Client: The target is pimeloyl-ACP methyl ester carboxylesterase from Bacillota: MSGGGTSSPVLDFKSLYSLLSDDYKIVVVEKFGYGFSDVVDKERSIDSILEDSRTALTKAGVVGPYVLCPHSMSGIEALYWKQKYPEEVEAIIGLDMAVPEAYEDYKINIPMLKISQFAARVGITRILPGISESEAIKNGTLSDLDKELYRAIFYEKTATTTMLNEVSAIKENAKIVHNNGVPQFPMLLFVSNGIGTGWEEKLWIEYQSSYIENVENVKFINLDFPHYVHDYEYRKISEEIKAFLTKIHNSNKSIW

The starting nanobody is: EVQLVESGGGLVQPGGSLTLSCAASGFIFRNSSMAWYRQAPGKKRELVAYITPLGVTDYMDSVKGRFTISRDNAKNSVYLQMNSLRAEDTAVYYCAKTNIGDRRRGNEDGTYWGQGTLVTVSS

Consultant: All structures and binding effects here are computed predictions, not experimental measurements.

Client: The first trial changes the binder with N31->L and S32->R in CDR1, plus T98->N and R105->N in CDR3. How does it fare?

Consultant: It comes out behind the starting design in the prediction. Binder N31 originally hydrogen-bonds to the backbone of target I212 and V215, while the other three only graze the target. A leucine side chain cannot make those bonds, but the variant has no reliable pose, and no single change can be blamed.

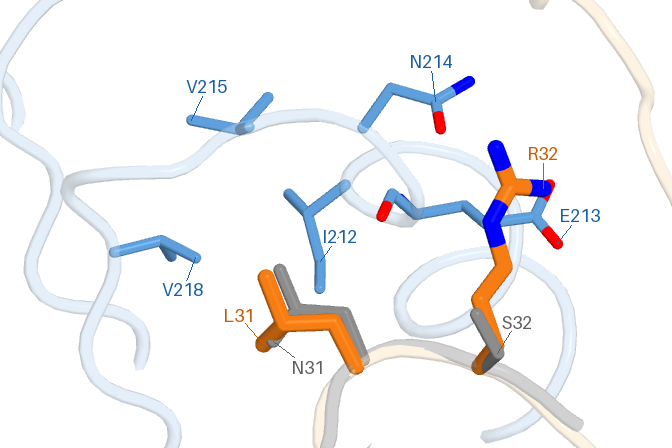
N31->L and S32->R overlaid on the earlier pose, with old side chains gray, new ones orange, and target residues including I212, E213 and V215 blue. These views use one predicted model apiece and draw its polar contacts as dashes; only those that persist from model to model count as bonds in the text.

Client: What about P53->I in CDR2?

Consultant: That falls behind in the prediction. Binder P53 rests against target S209. The isoleucine variant cannot be placed with confidence, so its contacts offer no explanation.

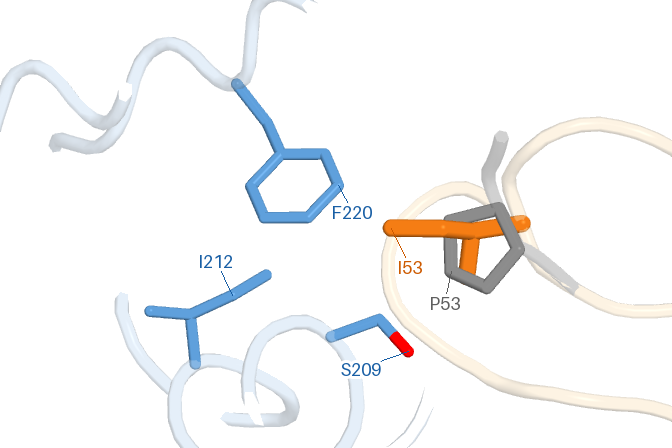
P53->I beside target S209, I212 and F220.

Client: And R105->L?

Consultant: The prediction puts it behind. Binder R105 only brushes target E101 and E104, and the variant's placement is uncertain. Positive charge may help near those acidic residues even without close contact.

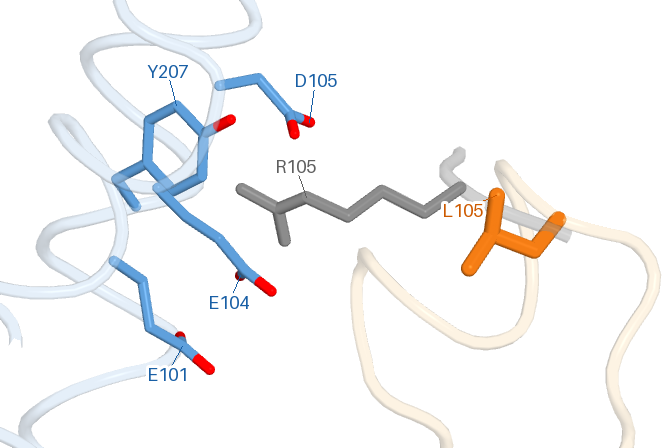
R105->L near target E101, E104 and D105.

Client: What does D102->N do in CDR3?

Consultant: It comes out about level. Neither side chain keeps a steady contact with the target, and the starting design remains the best design so far.

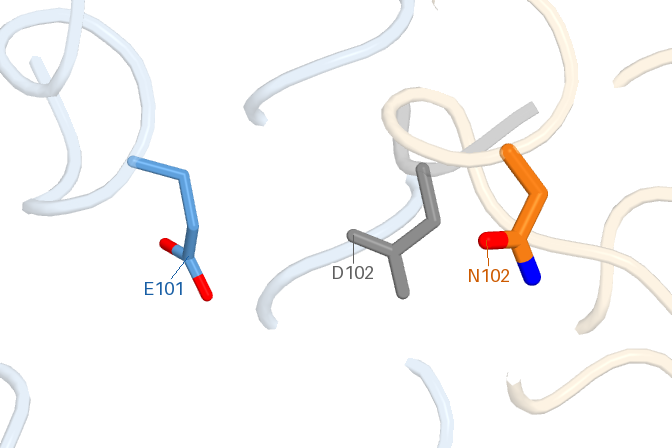
D102->N with target E101.

Client: Next come R30->S, S33->L, T52->L and N99->R together.

Consultant: This trial is roughly even in the prediction. Binder R30, Y50 and N99 lose their hydrogen bonds to target E216, E206 and S210, respectively. In exchange, binder L33 and L52 meet target E206 and I205, binder R99 forms a salt bridge with target E101, and the binder's I100 backbone bonds to target E206. Gains and losses may cancel, and none of the changes is kept.

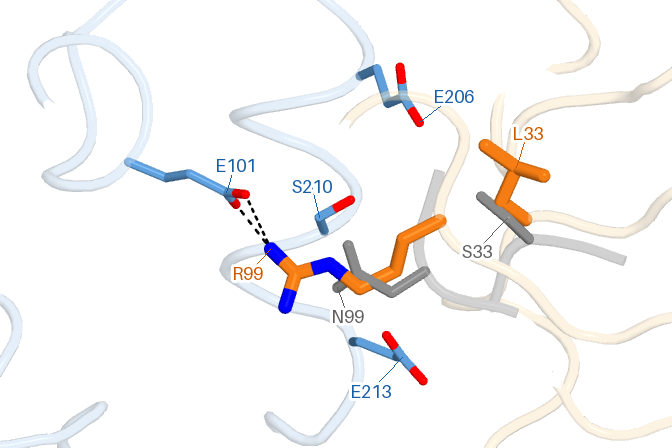
N99->R and S33->L among target E101, E206, S210 and E213.

Client: How does R104->Y in CDR3 fare?

Consultant: It lands behind in the prediction. Binder R104 lies against target L203 and forms a salt bridge with target E206. Tyrosine lacks the charge for that pairing, a plausible cause, though there is no dependable pose to inspect.

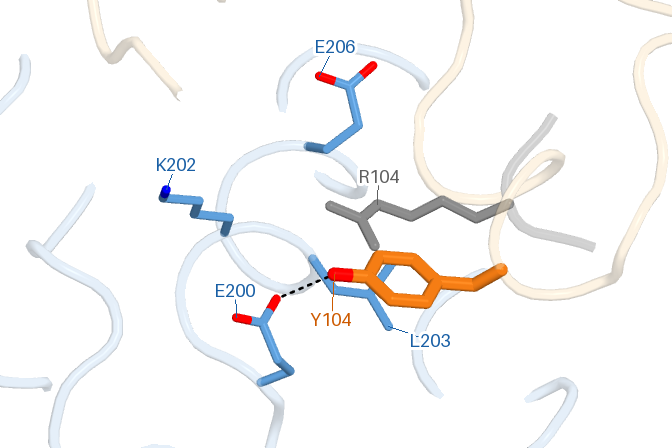
R104->Y near target K202, L203 and E206.

Client: And N31->Q alone?

Consultant: It comes out far behind in the prediction. Glutamine keeps the amide that binder N31 offers to the backbone of target I212 and V215, but is one carbon longer. The variant has no clear placement, suggesting that these bonds depend on exact reach.

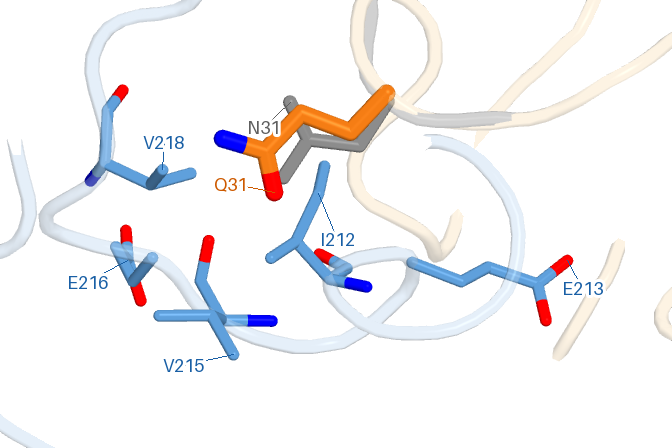
N31->Q overlaid on the earlier pose, beside target I212, E213 and V215.

Client: What happens with I100->P in CDR3?

Consultant: The prediction puts it far ahead, making it the best design so far. Proline touches target E206, as isoleucine does, and the differences lie elsewhere. Binder T52 gains packing and a hydrogen bond with target S209, and binder L54 reaches target I205. Meanwhile, binder R30 loses its bond to target E216, and binder N31 its contact with target E213. Proline restricts the backbone, so it may hold CDR3 in a shape that seats CDR2 better.

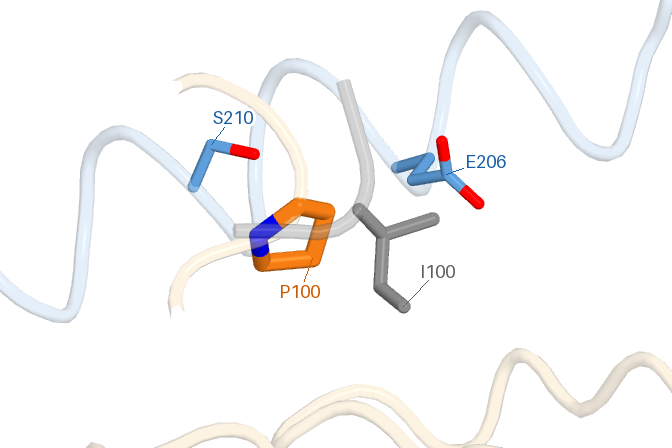
I100->P beside target E206 and S210.

Client: With P100 carried forward, what about T52->I, P53->I, L54->F and G101->R?

Consultant: Together they come out far ahead in the prediction, and all four join the best design so far. Binder I52 gives up threonine's hydrogen bond but lies against target I205, E206 and S209. Binder I53 adds target I205, Q208 and I212 to proline's contacts with S209 and F220. Binder F54 covers target V191, I205, F220, I221 and N222, giving up leucine's contacts with Q208 and I212 and a backbone bond to N222. Binder R101 adds contact with target E101 and a salt bridge to target E104.

Fuller hydrophobic packing and matched charges probably outweigh the lost bonds, though no change is isolated. P53->I, behind on its own earlier, may depend on its neighbours or be carried by them.

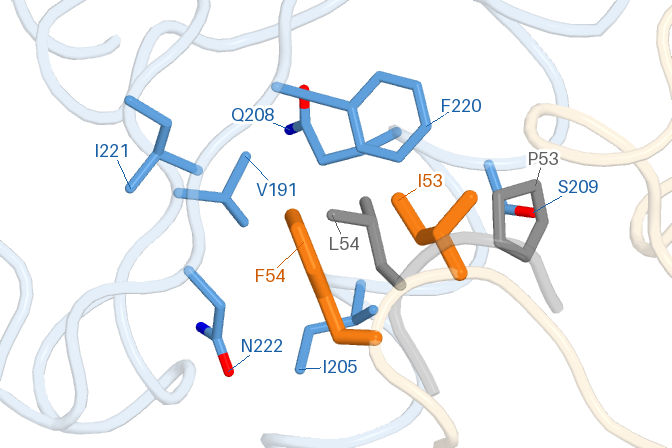
L54->F and P53->I with target residues including V191, I205, S209 and F220.

Client: How does R104->Y do on this new background?

Consultant: It finishes far behind in the prediction. Binder R104 now forms salt bridges with target E101 and E206 and leans on target L203 and Y207. Tyrosine keeps only the L203 contact, and binder I52 and I53 also lose some packing. This again suggests that the acidic surroundings favor a positive charge.

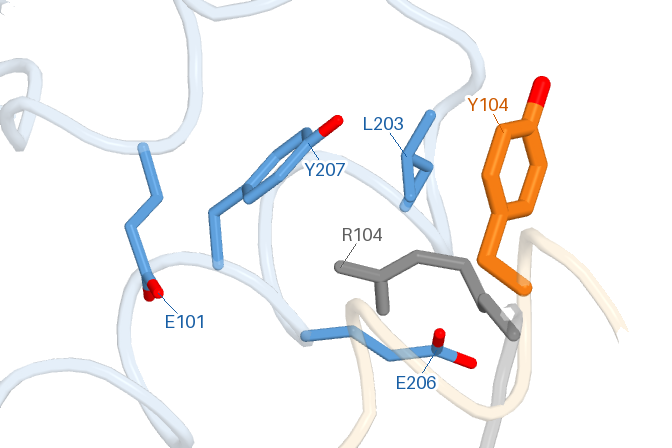
R104->Y among target E101, L203, E206 and Y207.

Client: What of N31->I, F54->N, D58->W and P100->H?

Consultant: That set falls far behind in the prediction. It removes the binder's N31 amide, the F54 ring, the D58 salt bridge to target K202, and the proline against target S210. No trustworthy pose emerges, and any of these losses could matter.

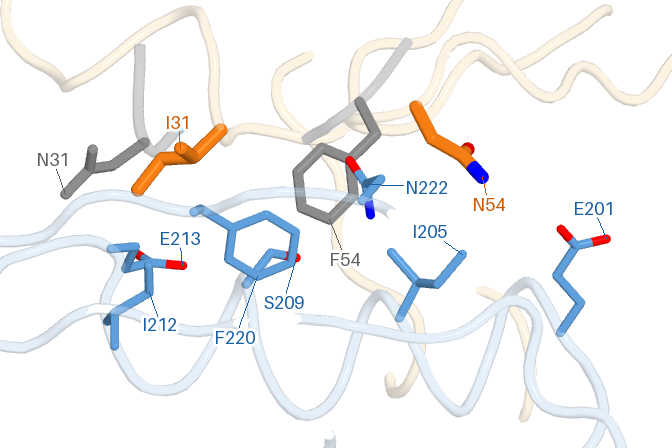
N31->I and F54->N with target residues including I205, I212, E213 and F220.

Client: And F54->L, N99->G, P100->I and D109->G?

Consultant: The prediction leaves these far behind too. Binder L54 keeps only target F220 and N222, and binder G99 loses asparagine's hydrogen bonds to target S210 and E213. Binder I100 meets target L203, E206 and Y207 instead of S210, while binder Y50 loses its hold on target E206. Binder position 109 has no steady contact either way. New salt bridges elsewhere apparently fail to compensate.

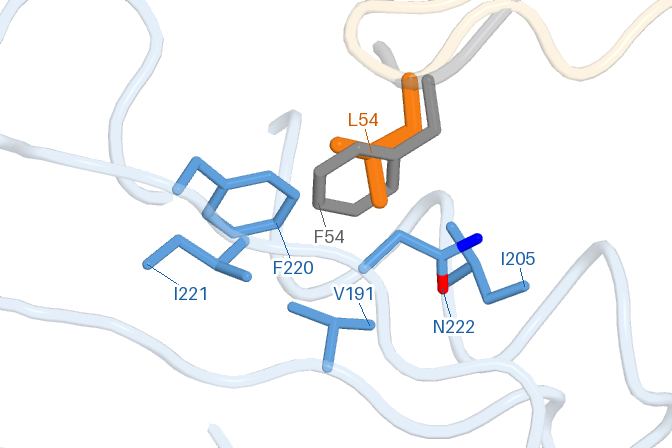
F54->L, one of this trial's changes, beside target V191, I205, F220 and N222.

Client: What does F54->L do by itself?

Consultant: It comes out behind in the prediction. Leucine retains target V191, I205, F220 and N222 but misses I221, and binder I53 loses target I212. The broader aromatic ring seems to fill this patch better. The larger setback in the previous trial probably involves its other changes too.

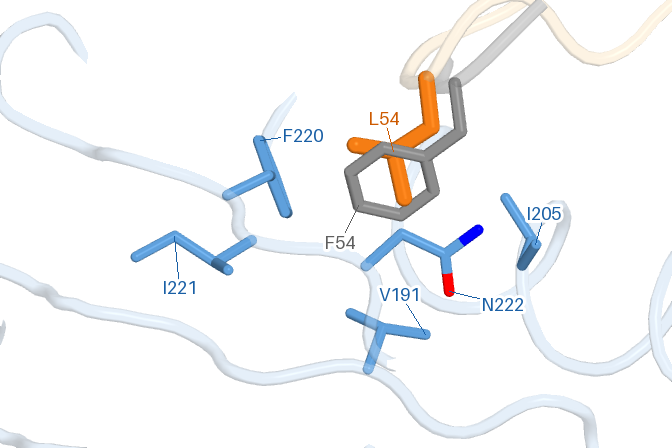
F54->L with target V191, I205, F220, I221 and N222.

Client: How about R30->F, I53->F, R104->M and R105->H?

Consultant: This combination ends up far behind in the prediction. Beforehand, binder R30 bonds to the backbone of target E216, and binder R104 and R105 between them pair with target E101, E104, D105 and E206. Losing those arginines may be costly, and phenylalanine may crowd the space binder I53 fills, but with no credible pose the cause stays open.

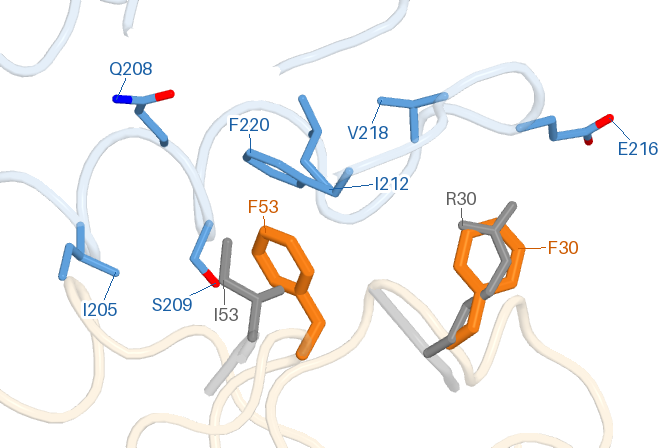
I53->F and R30->F with target residues including I205, I212, E216 and F220.

Client: And R104->N?

Consultant: In the prediction, it comes out behind. Asparagine hydrogen-bonds to target E206 but loses arginine's salt bridges and packing, and binder R101 loses its backbone bond to target S210. Keeping a polar link may explain why the setback is milder than with tyrosine on this background.

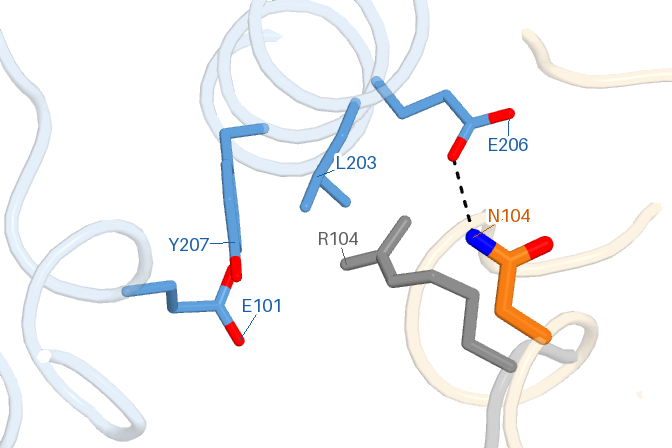
R104->N among target E101, L203, E206 and Y207.

Client: Which design is best overall?

Consultant: The one carrying T52->I, P53->I, L54->F, I100->P and G101->R, which comes out far ahead of the start, with a confidently predicted interface: EVQLVESGGGLVQPGGSLTLSCAASGFIFRNSSMAWYRQAPGKKRELVAYIIIFGVTDYMDSVKGRFTISRDNAKNSVYLQMNSLRAEDTAVYYCAKTNPRDRRRGNEDGTYWGQGTLVTVSS

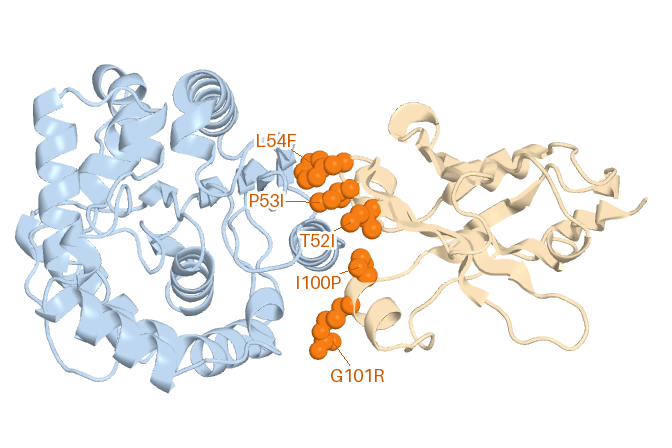
The final complex, with the target pale blue, the binder pale orange, and side chains that differ from the start as orange spheres.

Client: So what does this target want from a binder?

Consultant: The predictions favor hydrophobic CDR2 side chains over the patch around target V191, I205, I212 and F220. Binder position 54 does better with phenylalanine than leucine, while the isoleucines at 52 and 53 are supported only as part of a group. In CDR3, they favor proline at 100 and arginines facing target E101, E104, D105 and E206, with the clearest evidence at binder 104, followed by 105, and only group support at 101. In CDR1, they favor the short amide of N31 against the target backbone.

The modelled interface also uses binder Y50, D58, K97 and N99 for polar contacts, though none is tested alone. The changes the predictions disfavor are lengthening binder N31 or shrinking F54, and replacing R104 or R105 with neutral side chains.